# Redesigning a minibinder against a Chloroflexota phage tail protein

The target is a phage tail protein from Chloroflexota, possibly a single domain of it.

Target sequence: MSKLKKKRHLDLPDRQLARAFGFSAVDLAANRSGYMSLPQHMAFPPAWQPLLRWIIDWLPQRHMPEVDVIRARAQLQYAQYQTFAFQRADLHEVFTVNFGMESFRLTSKQYRILNSDVLYDVYVTQDTRTILSLERVVQGAT

Starting binder: MIVVLDDLERDEYFEIDPDNKTFRRKGEKPPRPVPNMETEESGNTIIVRLRDRGEEFEFIIKRKR

Structure prediction before any mutation:
């Protein structure tokens, strides 16, 4: 019964983004507040600092941010490249997105779902810089 | 605009800035100037050719509209 009250305060995420990047409405709500949800803690453990983690867990650290926000327009690229090292060039494909000065490798599905030159809030882990969730920033549109 | 290519299969990493003609490979800091970098732009496609330490590269970069 207590969970119903929290669900009434959650914004629904874009289903395509949520599916492609593997996050829920609860994840997004936590990430907006600067924290990782419990499922995200299980999926994206912090860097190898188990002793430091133990100390941090005993402090009132709930006010310490775990999540950085990047507000930037998406700059999407599909690249093919060749190197001419020996006999033949091999063709390689990479999908990427730039959000500000940071670059992220994408799956093809993620590349198709993101819209070029659209403003996003991108929530990333502070240490590994892994995308936890993201959402479009819209001008008053709901 | 900076293009980052992370090819895990070949353990290669490339950071290409055609605007400033800089190039960075895996583990390198800062980006190095590559004055021999040639760029061709046609619509949403940028072709970058460069030589770095005797190795020739061709990158075909397509921006999503």

Nothing here is measured experimentally: the structures and the effects on binding are all computational predictions.

## The binder's sixth strand and its loops

We begin with L8V+E55D, in a binder loop and the sixth strand. The starting binder has no reliable placement on the target, so neither old residue has known partners. The variant is predicted to be neutral for affinity. Its placement is just as uncertain, and the start remains the working design.

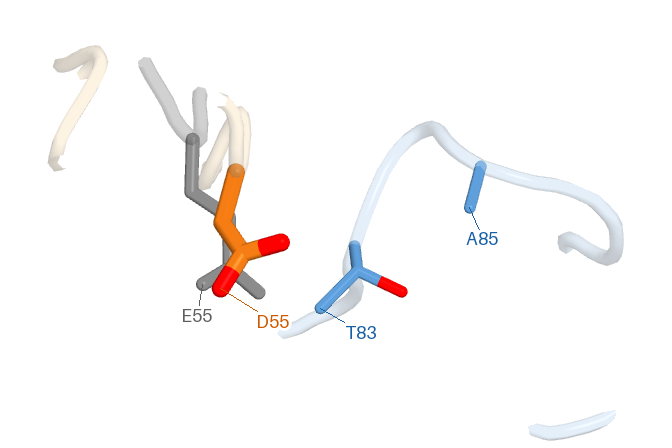
E55D near target Thr83 and Ala85, with the old side chain gray, the new one orange and target residues blue, as in all close-ups. Throughout, dashed lines are the polar contacts of just the one model drawn; the discussion ignores those that don't recur across predictions.

I60A+R65M trims a side chain on that strand and removes the charge of the last residue, again with no known contacts to lose. The prediction reads as affinity-neutral, and the complex stays undefined.

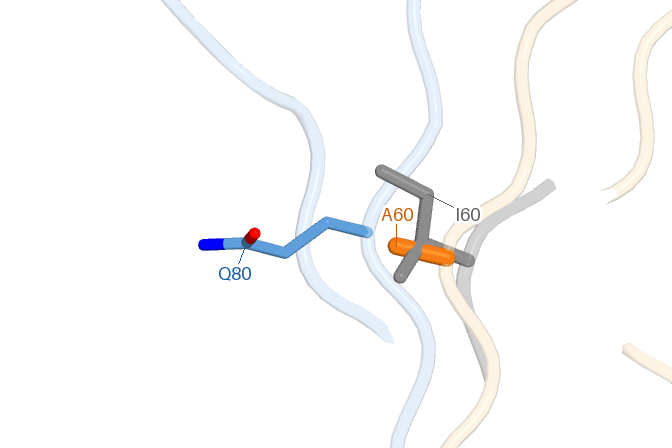
I60A beside target Gln80.

E55D+I61N changes two sixth-strand residues whose partners are likewise unknown. Predicted binding goes down, still without a dependable pose. Since E55D was tolerated earlier, I suspect Asn61: asparagine is polar and suits a strand less well than isoleucine.

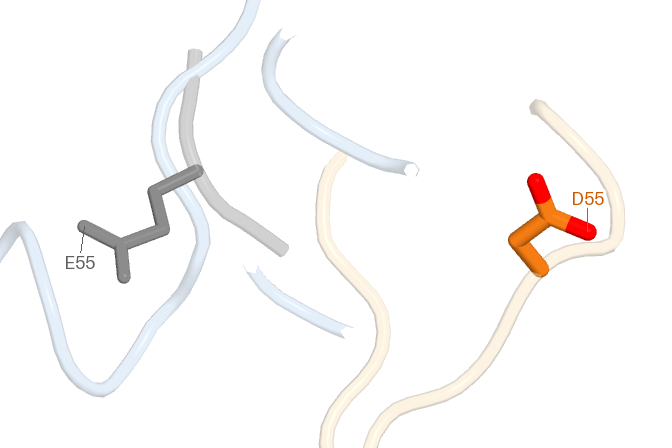
E55D, with the old binder laid onto the new pose and no target residue close enough to draw.

E56D shortens an acidic side chain with no assignable contacts. Judged against the working design, it leaves predicted binding unchanged and the placement unresolved.

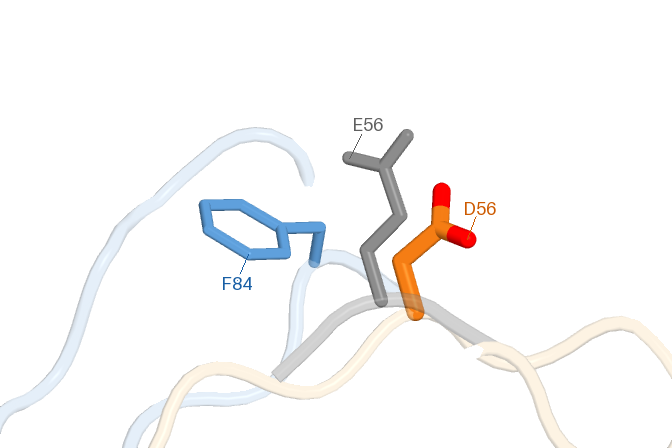
E56D beside target Phe84.

E58D+K64N shortens one residue in the sixth strand and another just beyond it, neither with established partners. This variant is predicted to enhance affinity and becomes the working design. Now we have a credible complex. Binder Asp58 hydrogen-bonds, backbone to backbone, with target Gln82 and rests against Phe84, while binder Asn64 makes both a backbone bond and side-by-side contact with target Leu76. The binder's strand is pairing with a target strand. Shorter side chains may ease that pairing, but I cannot credit either replacement separately.

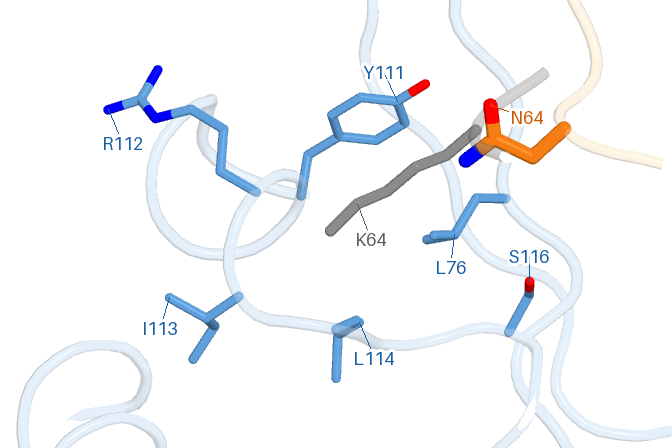
K64N among target Leu76, Tyr111, Arg112, Ile113, Leu114 and Ser116.

## The paired strands and their flanks

In E56P+R65Q, the outgoing Glu56 lies against target Phe84 and bonds to its backbone, while Arg65 only grazes target Leu76 and Ser116. The computed effect on affinity is neutral, so we keep the working design. Pro56 retains the Phe84 contact but, lacking an amide hydrogen, loses the bond. Gln65 finds no lasting partner, and binder Ile61 picks up target Ala79. That bond at the end of the pairing appears dispensable.

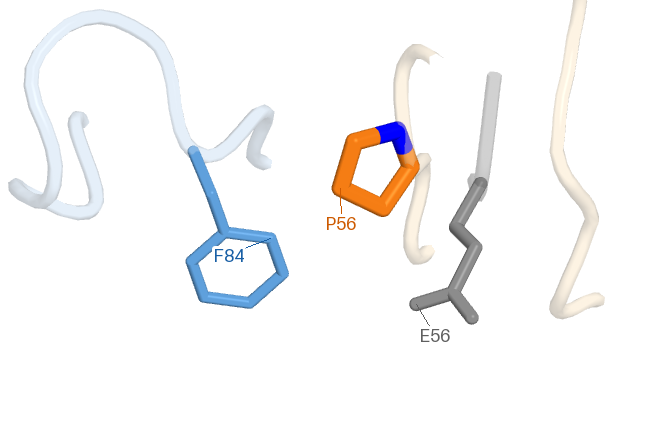
E56P against target Phe84.

E56M+F57D+R63W replaces Glu56 at target Phe84, Phe57 against Thr83, and Arg63, which hydrogen-bonds to Gln77. Modelled binding falls, and the binder no longer docks convincingly. Exchanging an aromatic ring for a charged, poor strand former at 57 is a plausible cause, although the three effects cannot be separated.

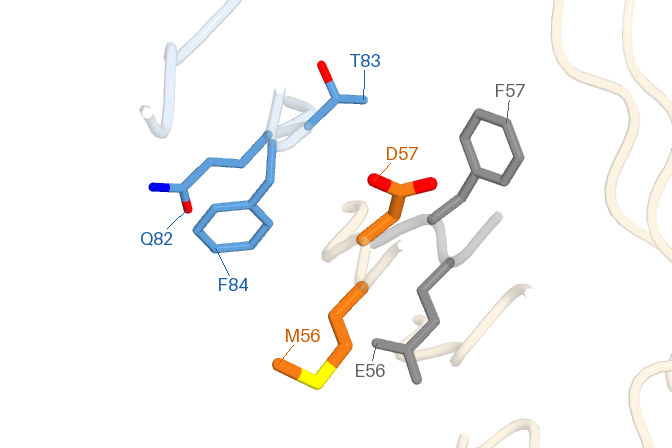
E56M+F57D near target Gln82, Thr83 and Phe84.

F14Q+F59Y alters two binder phenylalanines, from the second and sixth strands, that both lean on target Tyr81. Relative to the working design, it is expected to weaken binding. The pose becomes unreliable. Both replacements add polarity, so I infer that Tyr81 favors nonpolar contact from at least one of these positions.

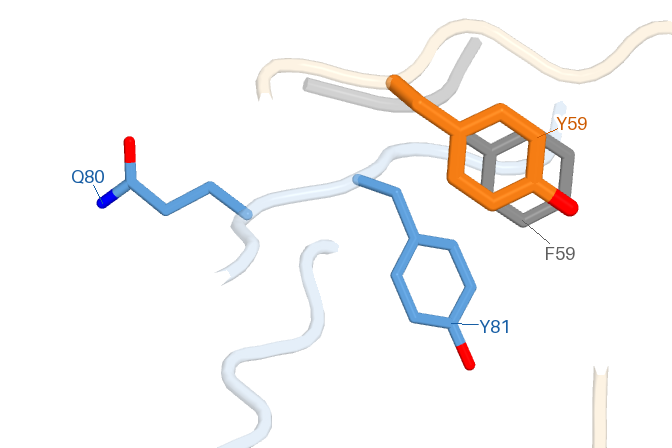
F59Y beside target Gln80 and Tyr81.

R65N revisits the terminal arginine, with its glancing contacts to target Leu76 and Ser116. The variant is predicted to leave affinity where it is. Asn65 just brushes Ser116, consistent with a loose end that contributes little in this design.

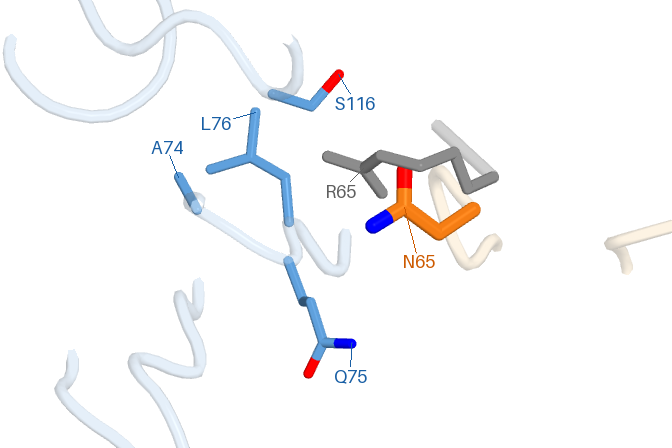
R65N near target Ala74, Gln75, Leu76 and Ser116.

R10S+D58S removes Arg10, which lies along target His92 and hydrogen-bonds to it, and Asp58, the partner of Gln82 and Phe84. This too is computed as neutral. Ser10 bonds to target Tyr81 instead, and Ser58 keeps the Gln82 backbone bond while letting go of Phe84. Binder Arg65 gains a backbone-mediated bond with target Ser116. The pairing at 58 evidently does not need a carboxylate.

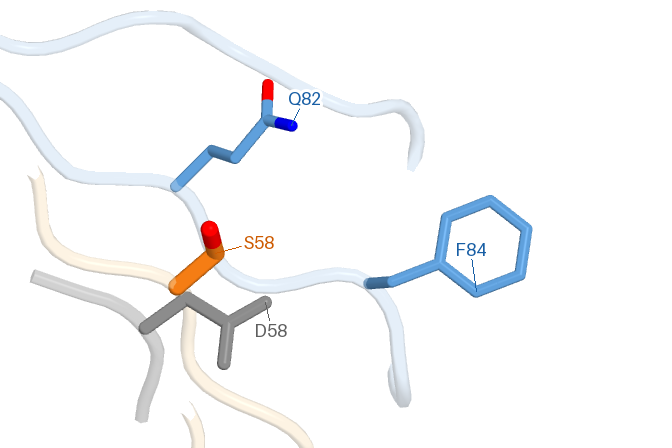
D58S beside target Gln82 and Phe84.

E12Q neutralizes a second-strand glutamate at the fringe of target Tyr81. Predicted binding is flat. Gln12 is equally peripheral, so the charge here probably matters little.

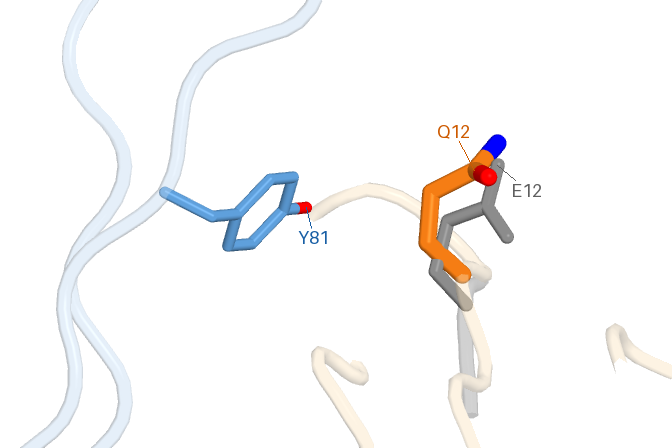
E12Q near target Tyr81.

E55R+I61M reverses the charge of Glu55, which skims target Thr83, and replaces Ile61, which sits against Gln77. Compared with the working design, predicted binding is diminished, and no trustworthy pose remains. Methionine, like asparagine before it, lacks isoleucine's strand-favoring beta branch. That may be the problem, though the charge reversal could also contribute.

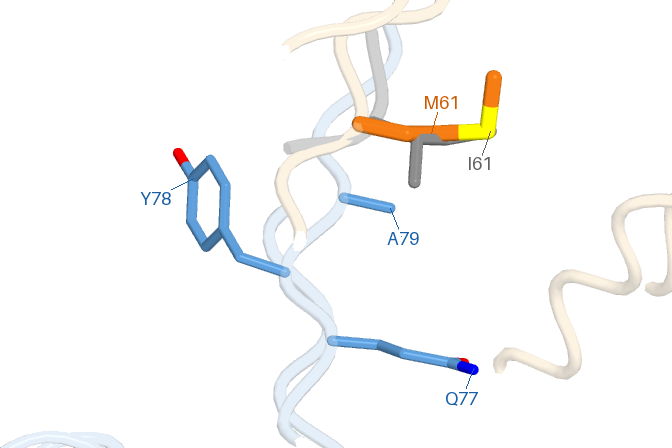
I61M beside target Gln77, Tyr78 and Ala79.

## The binder's first strand and the neighboring loop

L5I changes a first-strand leucine that contacts target Ala79. The variant is predicted to enhance affinity greatly, and we carry it forward. Ile5 keeps Ala79 and also reaches target Val94. Elsewhere, binder Arg63 settles against target Gln77, and Arg65 gains a backbone-mediated bond with Ser116. With a single replacement, the credit is clear. Moving the branch closer to the backbone probably both steadies the strand and fits this small hydrophobic patch better.

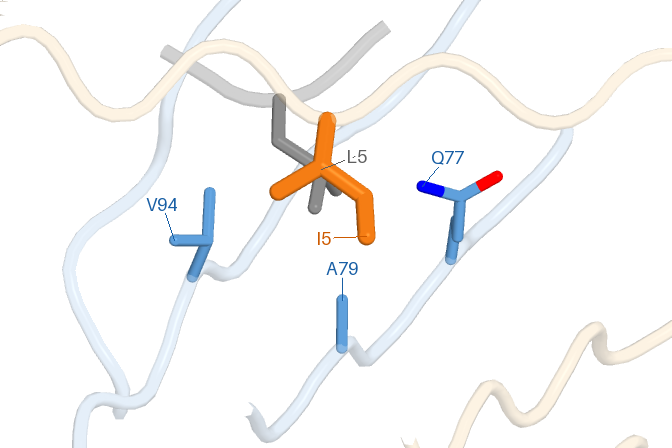
L5I among target Gln77, Ala79 and Val94.

D7M+E56D replaces Asp7, which hydrogen-bonds to target Tyr81 and nestles against both it and Val94, together with Glu56 at Phe84. The prediction is a large loss of affinity. The binder loses its defined placement. Position 56 has already accepted proline, so my suspicion falls on Met7, which is longer than aspartate and cannot reproduce its polar bond.

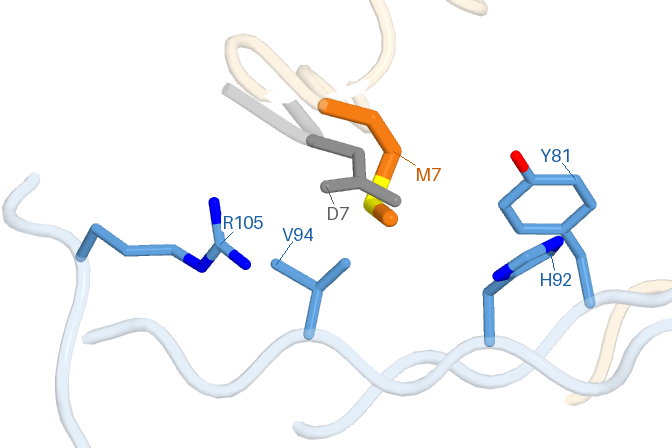
D7M among target Tyr81, His92, Val94 and Arg105.

D7Y+R10N+D58N changes Asp7 at target Tyr81 and Val94, Arg10 at His92, and Asp58, backbone-paired with Gln82. Modelled binding drops sharply, again leaving no credible complex. Positions 10 and 58 both tolerated serine, which points once more to Asp7. A small hydrogen-bond acceptor may fit where methionine and tyrosine cannot, although neither was tested alone.

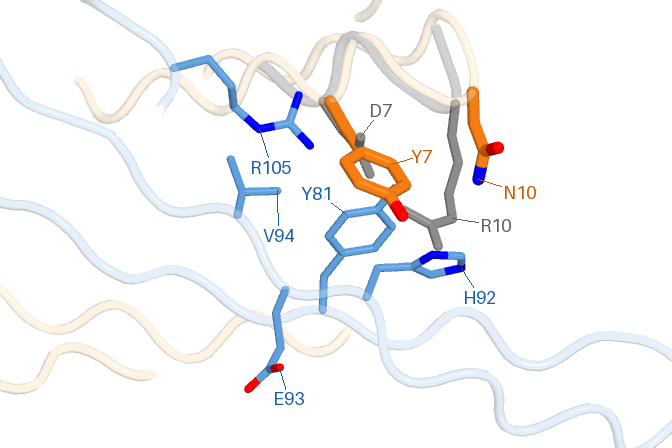
D7Y+R10N near target Tyr81, His92, Glu93, Val94 and Arg105.

D6F+R10M+K62Y replaces Asp6, in marginal contact with target Val94 and Arg105; Arg10, at His92; and Lys62, which lies against Tyr78 and pairs with its backbone. Judged against the working design, it reduces predicted binding. Phe6 stays marginal, Tyr62 preserves the Tyr78 interactions, and Met10 touches His92 without a hydrogen bond. Binder Ile60 also loses its packing against target Gln80. The larger rings gain no new partners, and these losses may explain the decline.

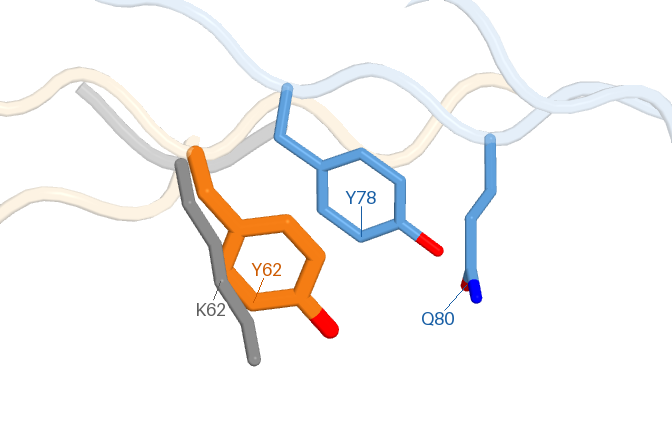
K62Y beside target Tyr78 and Gln80.

## Across the interface, from Gln77 to His92

E56P+I61V+R63W changes Glu56, backbone-bonded to target Phe84, and two residues lying against Gln77: Ile61 and Arg63, the latter also hydrogen-bonded to it. The variant is predicted to enhance affinity and becomes the working design.

Pro56 keeps only the packing against Phe84. Val61 and Trp63 both contact Gln77, and Trp63 maintains a hydrogen bond. Binder Asn64 gains a bond to the target's Leu76 backbone and contact with Ser116, while binder Phe57 leaves Thr83 and Arg65 loses its Ser116 bond. Valine preserves the beta branch, and tryptophan offers a broad face with a hydrogen-bond donor, so the gain may come from a better fit around Gln77. No design isolates this, and both Pro56 and Trp63 appeared earlier in combinations that brought no improvement.

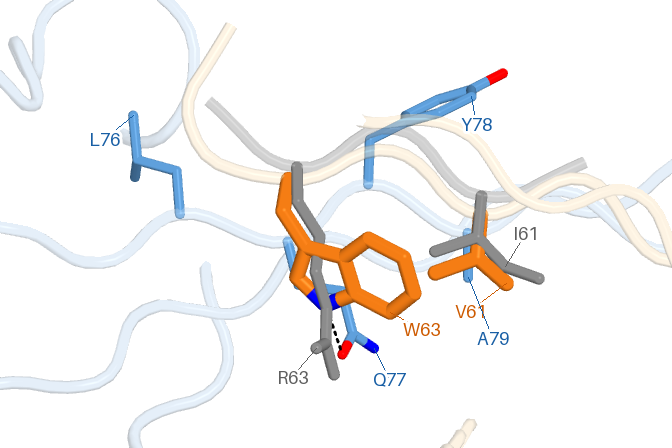
I61V+R63W along target Leu76, Gln77, Tyr78 and Ala79.

R10N+E12Q replaces Arg10, bonded to and resting on target His92, and Glu12, at the edge of Tyr81. The computed effect on affinity is neutral, and neither replacement is kept. Asn10 retains a hydrogen bond to His92, Gln12 moves against Tyr81, and binder Asp58 regains target Phe84. Tolerance of Asn10 here strengthens the case against Tyr7 in the earlier triple replacement.

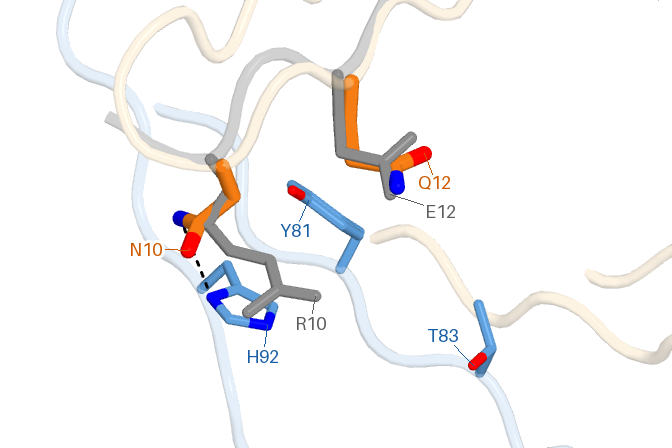
R10N+E12Q near target Tyr81, Thr83 and His92.

## The resulting complex

The best design overall is L5I+E56P+E58D+I61V+R63W+K64N. It has a well-defined modelled interface and is predicted to bind far better than the start.

Final binder: MIVVIDDLERDEYFEIDPDNKTFRRKGEKPPRPVPNMETEESGNTIIVRLRDRGEPFDFIVKWNR

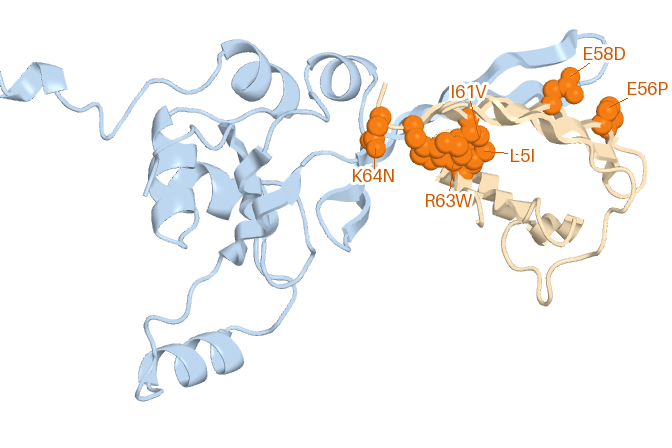
The whole final complex, with the target pale blue, the binder pale orange and side chains that differ from the start as orange spheres.

## What this target wants

The predictions favor a binder that pairs with the target's strand, with binder residues 58, 60, 62 and 64 making backbone bonds to target Gln82, Gln80, Tyr78 and Leu76. Along that run, they favor a short polar residue at 58, asparagine at 64, and a beta-branched side chain at 61 with tryptophan at 63, both against target Gln77. Binder Val4 adds a backbone-mediated bond to Gln77.

Beside the pairing, the favored arrangement covers target Ala79, Tyr81 and Val94. Binder Ile5 touches all three and is the best-supported single replacement. Asp7 supplies a compact hydrogen-bonding partner for Tyr81, and Phe14 and Phe59 give that ring nonpolar neighbors.

The margins look more permissive. Binder position 10 accepts several polar residues, 12 need not be charged, and 56 takes proline against target Phe84. Arg65 ends up bonding to the backbone of target Tyr111, Arg112 and Leu114, though it was replaceable in earlier designs.

The predictions argue against bulky replacements for Asp7, added polarity at 14 and 59, aspartate at 57, asparagine or methionine at 61, and making 6, 10 and 62 more hydrophobic together. All of these warnings come from combined replacements, so the blame on any one residue remains an inference.